Target, the H+-transporting two-sector ATPase delta/epsilon subunit from the Microgenomates group (possibly one domain of it): MANLISVVVRDRKGVVWEGQATAVTGRNVVGTFDVLPEHSNFISIISKKLIVKTADKKNREFNVESGIMQVRENKVMIYLGVK

Starting design, a minibinder of 94 residues: SLSVEEAVNMIKSLKKQIKMLKKLVEELEEMVKNGESLVDDDGFSFREALFAQADTFEEQVKEAMKTATKKEKKILKELLKEIKKMKKILEKYQ

Here is the predicted structure of the unmutated complex.
């Protein structure tokens, strides 16, 4: 049925949010992109906004000045940089 | 090679991304100064992620140099210098 992604969003202070998601939307130099379950591994610098569609089908939005996202298997790790 | 417009946009994109990477490397250096962990419970390594991204940018800069004008090569060489400096910093904090 619906597959889930394990997501950890952290910043300088630690974990800001952690949970299961159906999708993660990021923005990089190419534009907006979606990470869905079984997405290929990759790493991207991200900026502007990060959106996590949580397992309960709600959106969580995070502002990103300079961040990095790492996708590995069904795990997504995000570091939200300052400034 | 790519069109002139595509080449200019790619270099602008590289400059912007490398600037963001620099900010993140500076944050990593601050984390090290404060004794903060660079690895979380799930094995995410901030240092490794930044290093991998720096590698990717280095390859993109080298590729762009193959078809770059003289003016563009000057910019790309400065970017490459910045990337290599960041990689040395990141290697220091293994």
């Amino acid at each position: 049925m619906a597959n889930l992604i394990s997501v950890v969003v952290r910043d300088r202070k630690g974990v800001v949010w952690e949970g299961q998601a159906t999708a993660v939307t990021g923005r990089n130099v190419v534009g907006t992109f979606d990470v869905l379950p079984e997405h290929s591994n990759f790493i991207s610098i991200i900026s502007k906004k990060l959106i996590v569609k949580t397992a309960d089908k709600k959106n969580r939005e995070f502002n990103v000045e300079s961040g990095i996202m790492q996708v590995r298997e069904n795990k997504v790790m995000i570091y939200l940089g300052v400034k | 090679s790519l069109s002139v417009e595509e080449a200019v946009n790619m270099i602008k994109s590289l400059k912007k991304q490398i600037k963001m990477l620099k900010k993140l490397v500076e944050e990593l250096e601050e984390m090290v100064k404060n004794g903060e962990s660079l690895v979380d419970d799930d094995g995410f390594s901030f240092r490794e992620a930044l290093f991998a991204q720096a590698d990717t940018f280095e390859e993109q800069v080298k590729e762009a140099m193959k078809t770059a004008t003289k003016k563009e090569k000057k910019i790309l060489k400065e970017l490459l210098k910045e990337i290599k400096k960041m990689k040395k910093i990141l290697e220091k904090y293994q």

The site on the target was a largely hydrophobic patch of strands, including Ile45, Gly67, Ile68, Met77 and Tyr79, bordered by loops carrying Arg12, Val29, Glu65, Ser66 and Val82. The binder covered it with two helices and their connecting loop. All structures and binding effects described here came from computation rather than measurement. Each round applied one or more swaps to the parent sequence, the best design up to that point.

## Round 1: Leu24Met

Leu24Met, in helix 1, was predicted to be damaging and was not kept. The leucine had rested against target Ser66, Gly67 and Tyr79. Methionine reached target Ile45 but left Tyr79, and binder Phe44 lost touch with target Gln70. A branched leucine probably fitted the surface over the glycine better than a flexible, unbranched chain.

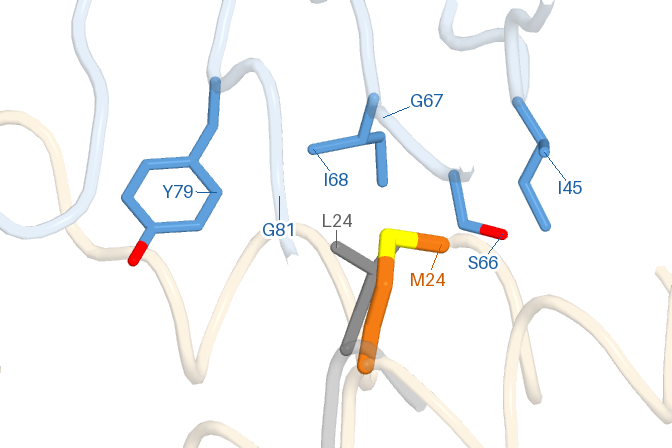
Leu24Met near target Ile45, Ser66, Gly67 and Tyr79, with the old side chain gray, the new one orange and target residues blue. Each close-up shows one of several predicted models, with close polar atoms joined by dashes; only those that persist from model to model count as bonds in the text.

## Round 2: Glu30Leu/Phe44His/Phe46Tyr/Leu50Phe

Together, Glu30Leu/Phe44His/Phe46Tyr/Leu50Phe were predicted to be damaging, so the parent sequence stayed. In the binder's loop, His44 kept target Met77 but lost Gln70. In helix 2, Tyr46 shifted from target Ile68 and Tyr79 to Arg10 and Met77, while binder Phe50 took over the vacated pair. Position 30 only grazed target Arg12 either way. Making two phenylalanines more polar may have suited the hydrophobic patch poorly, though no swap was isolated.

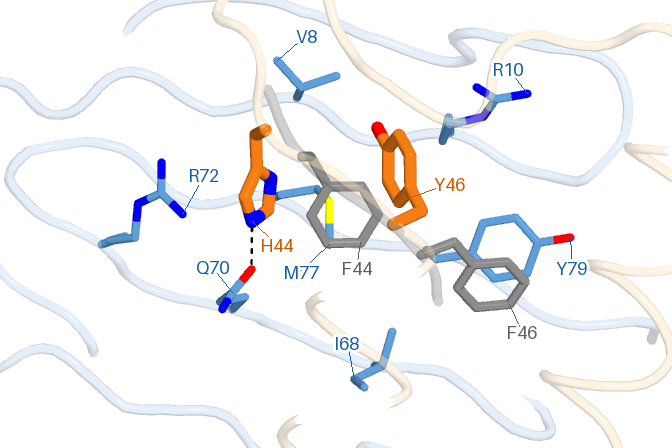
Phe46Tyr and Phe44His beside target Arg10, Ile68, Gln70, Met77 and Tyr79.

## Round 3: Ala49Ile

Ala49Ile, in helix 2, was predicted to be advantageous and entered the parent sequence. Alanine had scarcely reached target Ile43 and Ile68, whereas isoleucine lay against both and against Gln70. Target Ile68 also gained binder Leu24 and Gln53 as neighbours while losing Phe46. In this setting, the larger hydrophobic side chain likely filled spare room above the strands.

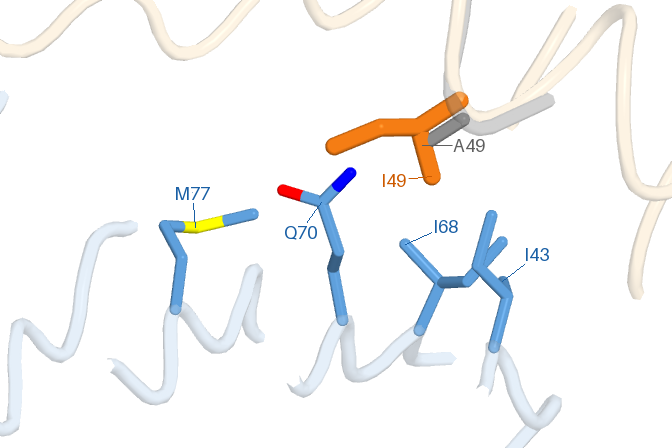
Ala49Ile with target Ile43, Ile68, Gln70 and Met77.

## Round 4: Asn34Ser/Asp42Glu/Phe44Tyr/Phe57Met

The combination Asn34Ser/Asp42Glu/Phe44Tyr/Phe57Met was predicted to be damaging and was dropped. Lengthening binder Asp42 cost its salt bridge with target Lys75, and binder Tyr44 traded target Arg10 and Met77 for Gln70. Met57 only brushed target Ile45, which the phenylalanine had covered, and position 34 remained marginal to target Arg12. Any of these losses could have contributed.

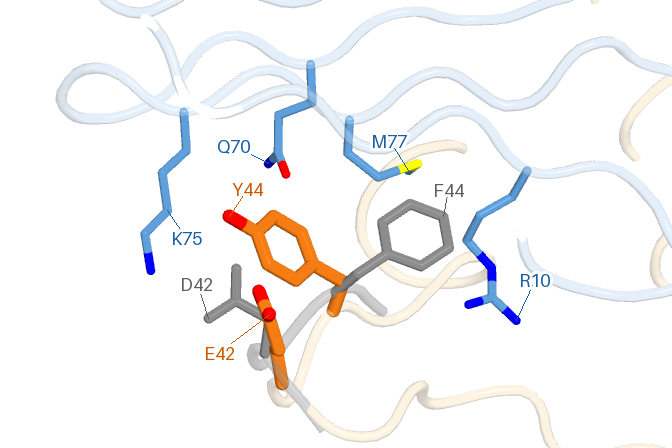
Phe44Tyr and Asp42Glu near target Arg10, Gln70, Lys75 and Met77.

## Round 5: Glu36Arg

Reversing a loop charge with Glu36Arg was predicted to be damaging, and the glutamate stayed. It had formed a salt bridge with target Arg12. The new arginine instead hydrogen-bonded to the backbone of target Arg12 and Lys13, while binder Glu27 picked up a salt bridge to Arg12. Those gains apparently did not offset placing a positive charge beside two basic residues.

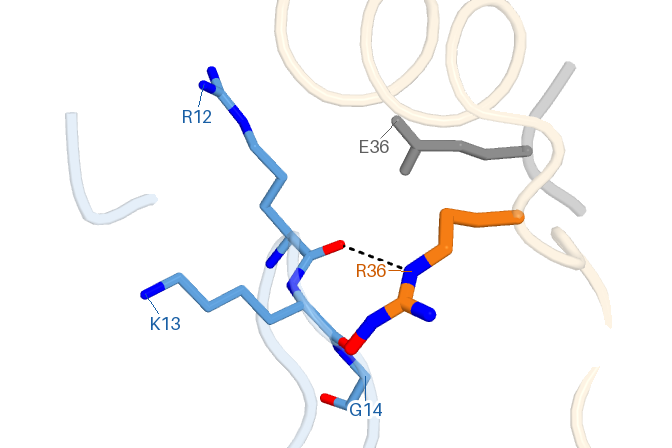
Glu36Arg next to target Arg12, Lys13 and Gly14.

## Round 6: Gln17Glu/Leu24Ser/Glu27Ala/Asp42Glu

Gln17Glu/Leu24Ser/Glu27Ala/Asp42Glu was predicted to be severely damaging and was discarded. The variant could not be placed reliably on the target, so only the old contacts offered clues. Binder Leu24 had covered target Ser66, Gly67, Ile68 and Tyr79, and binder Glu27 had hydrogen-bonded to that tyrosine. Shrinking both plausibly hollowed out the centre of the interface, although the other swaps also altered residues touching target Val29 and Lys75.

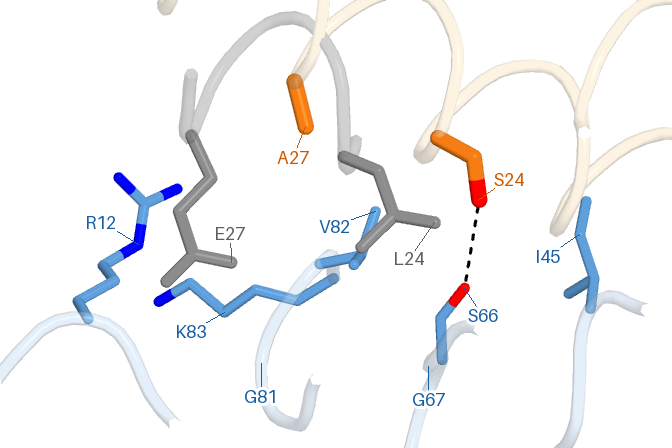
Leu24Ser and Glu27Ala with target Arg12, Ile45, Ser66, Gly67 and Val82.

## Round 7: Asn34Glu

At the end of helix 1, Asn34Glu was predicted to be tolerated, with no clear change, and was not adopted. Glutamate formed a salt bridge with target Arg12, which the asparagine had hardly reached. That arginine was already paired with binder Glu36, so another partner at this peripheral position may have added little.

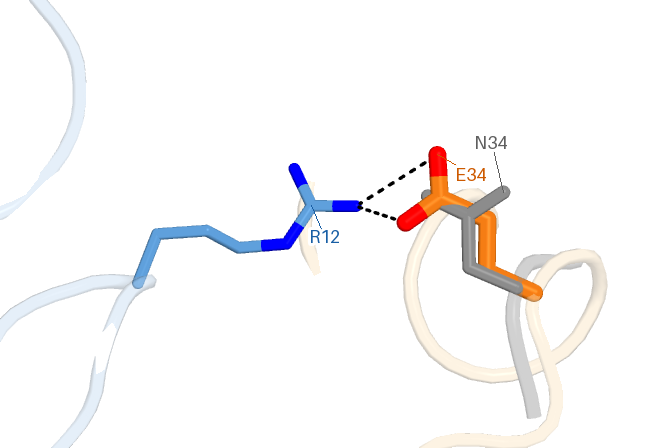
Asn34Glu beside target Arg12.

## Round 8: Glu27Lys

The single swap Glu27Lys was predicted to be highly damaging, leaving the parent sequence unchanged. From helix 1, the glutamate had hydrogen-bonded to target Tyr79 and lain against Tyr79 and Val82. No dependable complex emerged with lysine. Its charged amine could not accept such a hydrogen bond, and nearby target Arg12 may also have repelled it.

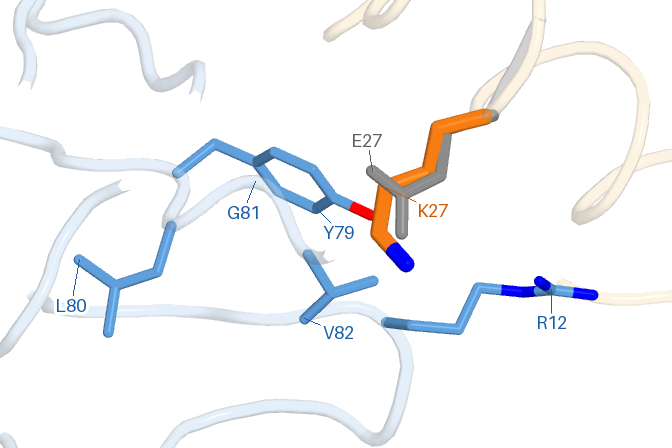
Glu27Lys, laid onto the parent's pose, near target Arg12, Tyr79, Gly81 and Val82.

## Round 9: Glu30Tyr

Glu30Tyr, in helix 1, was predicted to be tolerated but neutral, and was not carried forward. Both side chains leaned on target Arg12. With tyrosine present, binder Glu27 gained a salt bridge to that arginine and binder Ser37 a backbone hydrogen bond to target Arg10. However, binder Leu24 and Glu27 both let go of target Tyr79. The gains and losses seemed to cancel.

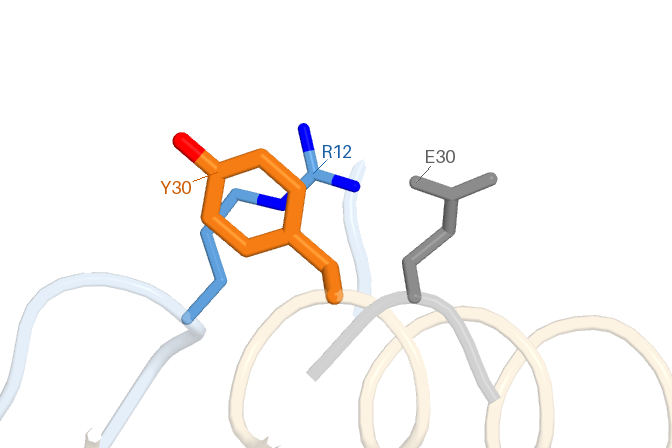
Glu30Tyr beside target Arg12.

## Round 10: Ser13Ala/Leu24Asp/Glu30Arg/Asp40Pro

As a set, Ser13Ala/Leu24Asp/Glu30Arg/Asp40Pro was predicted to be severely damaging and was rejected. Without a trustworthy bound structure, several explanations remained open. Binder Asp24 put a charge where leucine had met target Ile68 and Tyr79, and burying an unpaired charge is generally costly. Binder Arg30 brought like charge toward target Arg12, and proline at loop position 40 removed the acid that had paired with target Arg10.

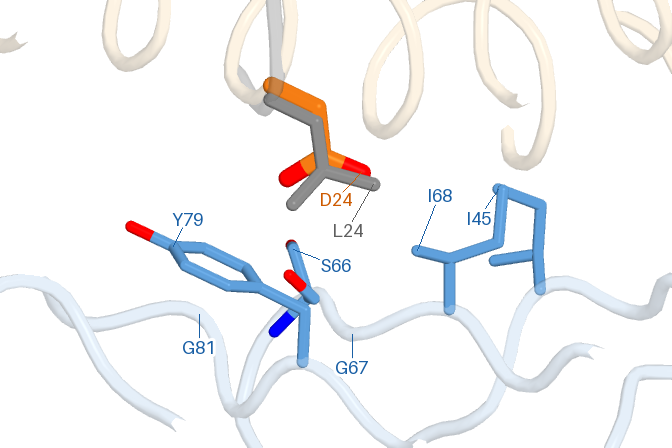
Leu24Asp, laid onto the parent's pose, among target Ser66, Gly67, Ile68 and Tyr79.

## Round 11: Ser13Met

Ser13Met was predicted to be tolerated, performing about like the parent sequence, which was retained. Methionine settled against target Val29, where the serine in helix 1 had made only glancing contact. This spot lay at the rim of the site, and a flexible side chain there perhaps buried too little surface to matter.

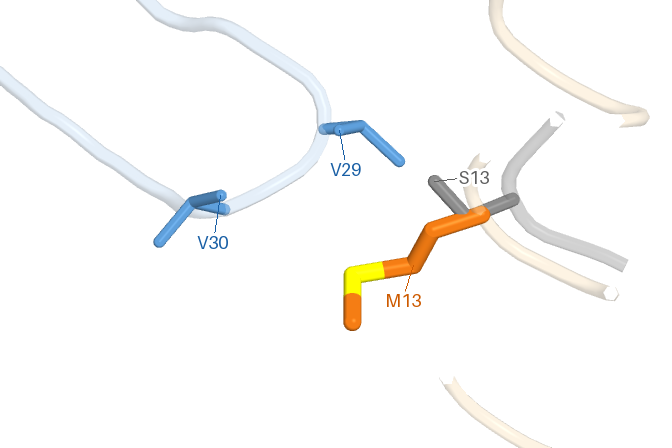
Ser13Met near target Val29 and Val30.

## Round 12: Glu30Asp

Shortening an acid with Glu30Asp was predicted to be advantageous, and the swap joined Ala49Ile in the parent sequence. Glutamate had simply rested against target Arg12. Aspartate kept that contact and added a salt bridge and a backbone hydrogen bond. Binder Glu27 also came against the arginine, and binder Phe44 against target Tyr79. With the charge unchanged, the benefit probably came from better placement of the carboxylate.

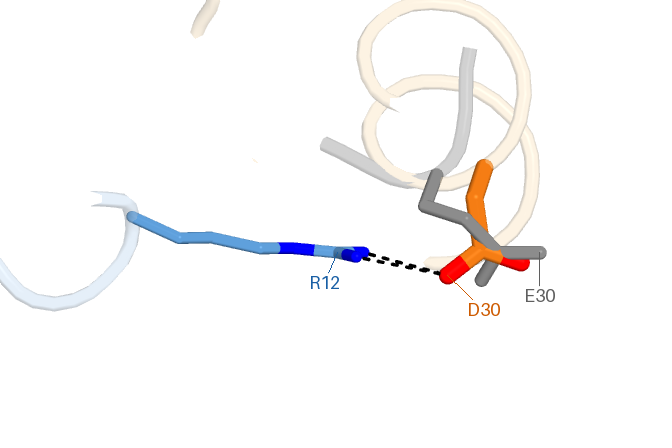
Glu30Asp beside target Arg12.

## Round 13: Leu21Phe/Asp30Glu/Glu36Pro/Leu50Lys

Leu21Phe/Asp30Glu/Glu36Pro/Leu50Lys was predicted to be very damaging and went no further. Its position on the target was too uncertain to give new contacts. The swaps replaced binder Asp30 and Glu36, both salt-bridged to target Arg12. They also put a bulky ring where leucine had met target Ile45 and a charge where another leucine had met target Ile68. Lost pairing, crowding and charge burial were all possible causes.

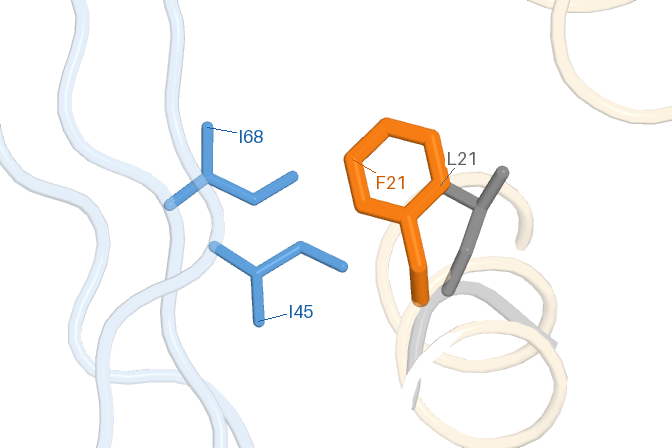
Leu21Phe near target Ile45 and Ile68.

## Round 14: Glu27His/Met31Leu/Phe46Asp/Gln53Met

The swaps Glu27His/Met31Leu/Phe46Asp/Gln53Met were predicted to be strongly damaging together, and none was kept. No reliable binding arrangement was found. Binder Glu27 and Phe46 had both engaged target Tyr79, so replacing the first and turning the second into a small acid may have undone that region. The changes at binder Met31, beside target Arg12, and binder Gln53, across target Ile43, Ile45 and Ile68, could have shared the blame.

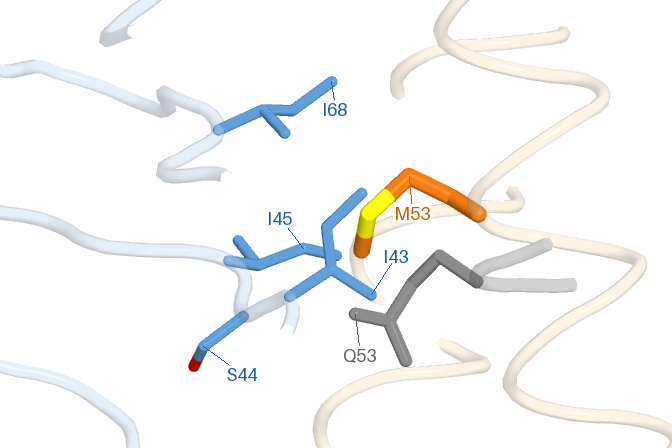
Gln53Met with target Ile43, Ser44, Ile45 and Ile68.

## Round 15: Met10Ala/Ser13Ala/Met20His/Phe46Leu

Met10Ala/Ser13Ala/Met20His/Phe46Leu was predicted to be advantageous, and all four swaps passed into the parent sequence. In helix 1, His20 kept the methionine's contacts with target Ile45 and Ser66 but not Ser47, and added hydrogen bonds to Ser66 and the backbone of Glu65. Binder Ala13 sat against target Val29, binder Leu46 still met target Tyr79, and position 10 made no lasting contact either way.

Elsewhere, binder Glu27 gained a hydrogen bond to the backbone of target Val82, while binder Asp40 lost its salt bridge with target Arg10. Histidine's ability to both pack and hydrogen-bond offered a plausible explanation, but that swap was never tested alone.

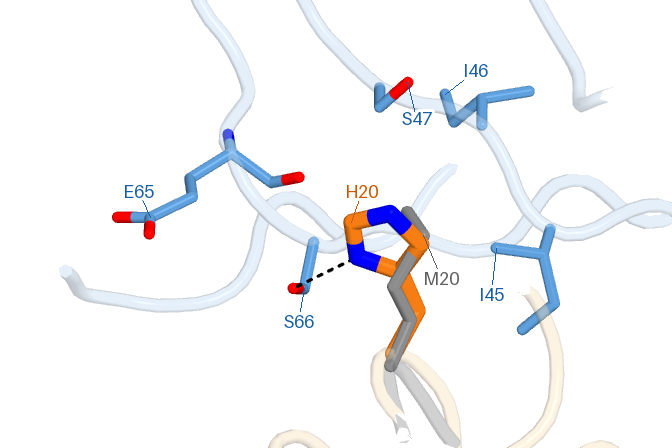
Met20His among target Ile45, Ser47, Glu65 and Ser66.

## Round 16: Ala13Leu/Leu24Asn/Glu36Ile/Phe44Tyr

Applied together, Ala13Leu/Leu24Asn/Glu36Ile/Phe44Tyr were predicted to be severely damaging and were set aside. The modelled complex was too uncertain to interpret. Binder Asn24 put a polar amide where leucine had covered target Gly67, Ile68 and Tyr79, and binder Ile36 could not form a salt bridge with target Arg12. Both were likely liabilities, though effects from positions 13 and 44 could not be excluded.

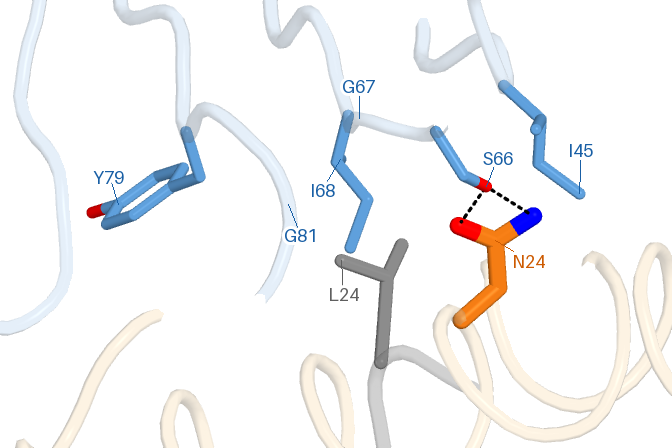
Leu24Asn near target Ser66, Gly67, Ile68 and Tyr79.

## Round 17: Ile49Ala

The reversion Ile49Ala was predicted to be tolerated, making little difference, so isoleucine stayed. Alanine kept target Ile68 but lost Ile43 and Gln70, and binder Phe44 moved from target Arg10 to Gln70. The contacts did not readily explain why undoing round 3 cost so little. The intervening swaps may have made the interface less dependent on position 49.

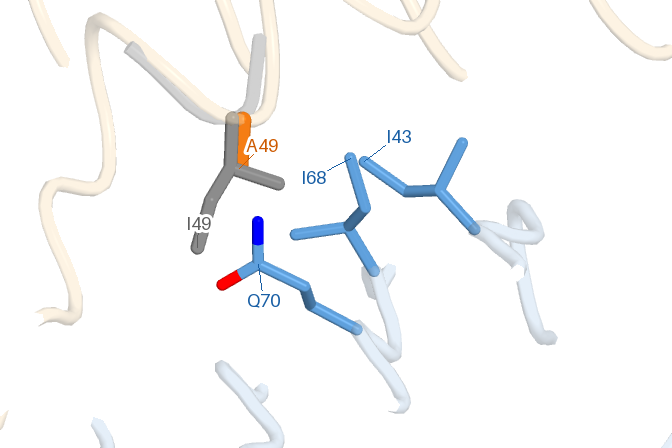
Ile49Ala with target Ile43, Ile68 and Gln70.

## The resulting design

The best design came from round 15 and carried Met10Ala/Ser13Ala/Met20His/Glu30Asp/Phe46Leu/Ala49Ile. It was predicted to be far better than the starting design, and its interface was modelled with confidence.

Final sequence: SLSVEEAVNAIKALKKQIKHLKKLVEELEDMVKNGESLVDDDGFSLREILFAQADTFEEQVKEAMKTATKKEKKILKELLKEIKKMKKILEKYQ

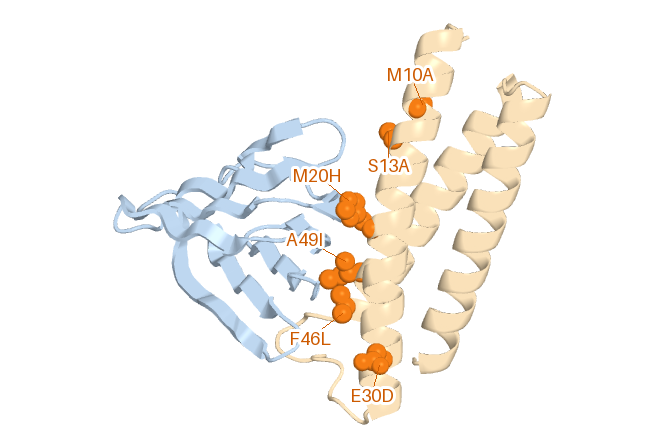
The whole final complex, with the target pale blue, the binder pale orange and side chains that differ from the start as orange spheres.

## What this target wants from a binder

At the centre, the predictions favored leucine at binder position 24, over target Ser66, Gly67, Ile68 and Tyr79, and glutamate at 27, hydrogen-bonded to target Tyr79 and the Val82 backbone. Around target Arg12 they favored well-placed acids, namely binder Asp30 and Glu36. Histidine at 20, bonding to target Glu65 and Ser66, was favored as part of a group.

Over the target's strands, the preferred design used mostly hydrophobic side chains: binder Leu21, Phe44, Leu46, Ile49, Leu50 and Phe57, along with Gln53. The advantage of Ile49 appeared to depend on the surrounding sequence. Extra rim contacts from methionine at 13 or glutamate at 34 brought no clear predicted gain.

The predictions argued most directly against positive charge at binder positions 27 and 36, and against methionine at 24. They also disfavored polar residues at 24, histidine or tyrosine at 44, and charges at 46 or 50, although that evidence came only from combined swaps.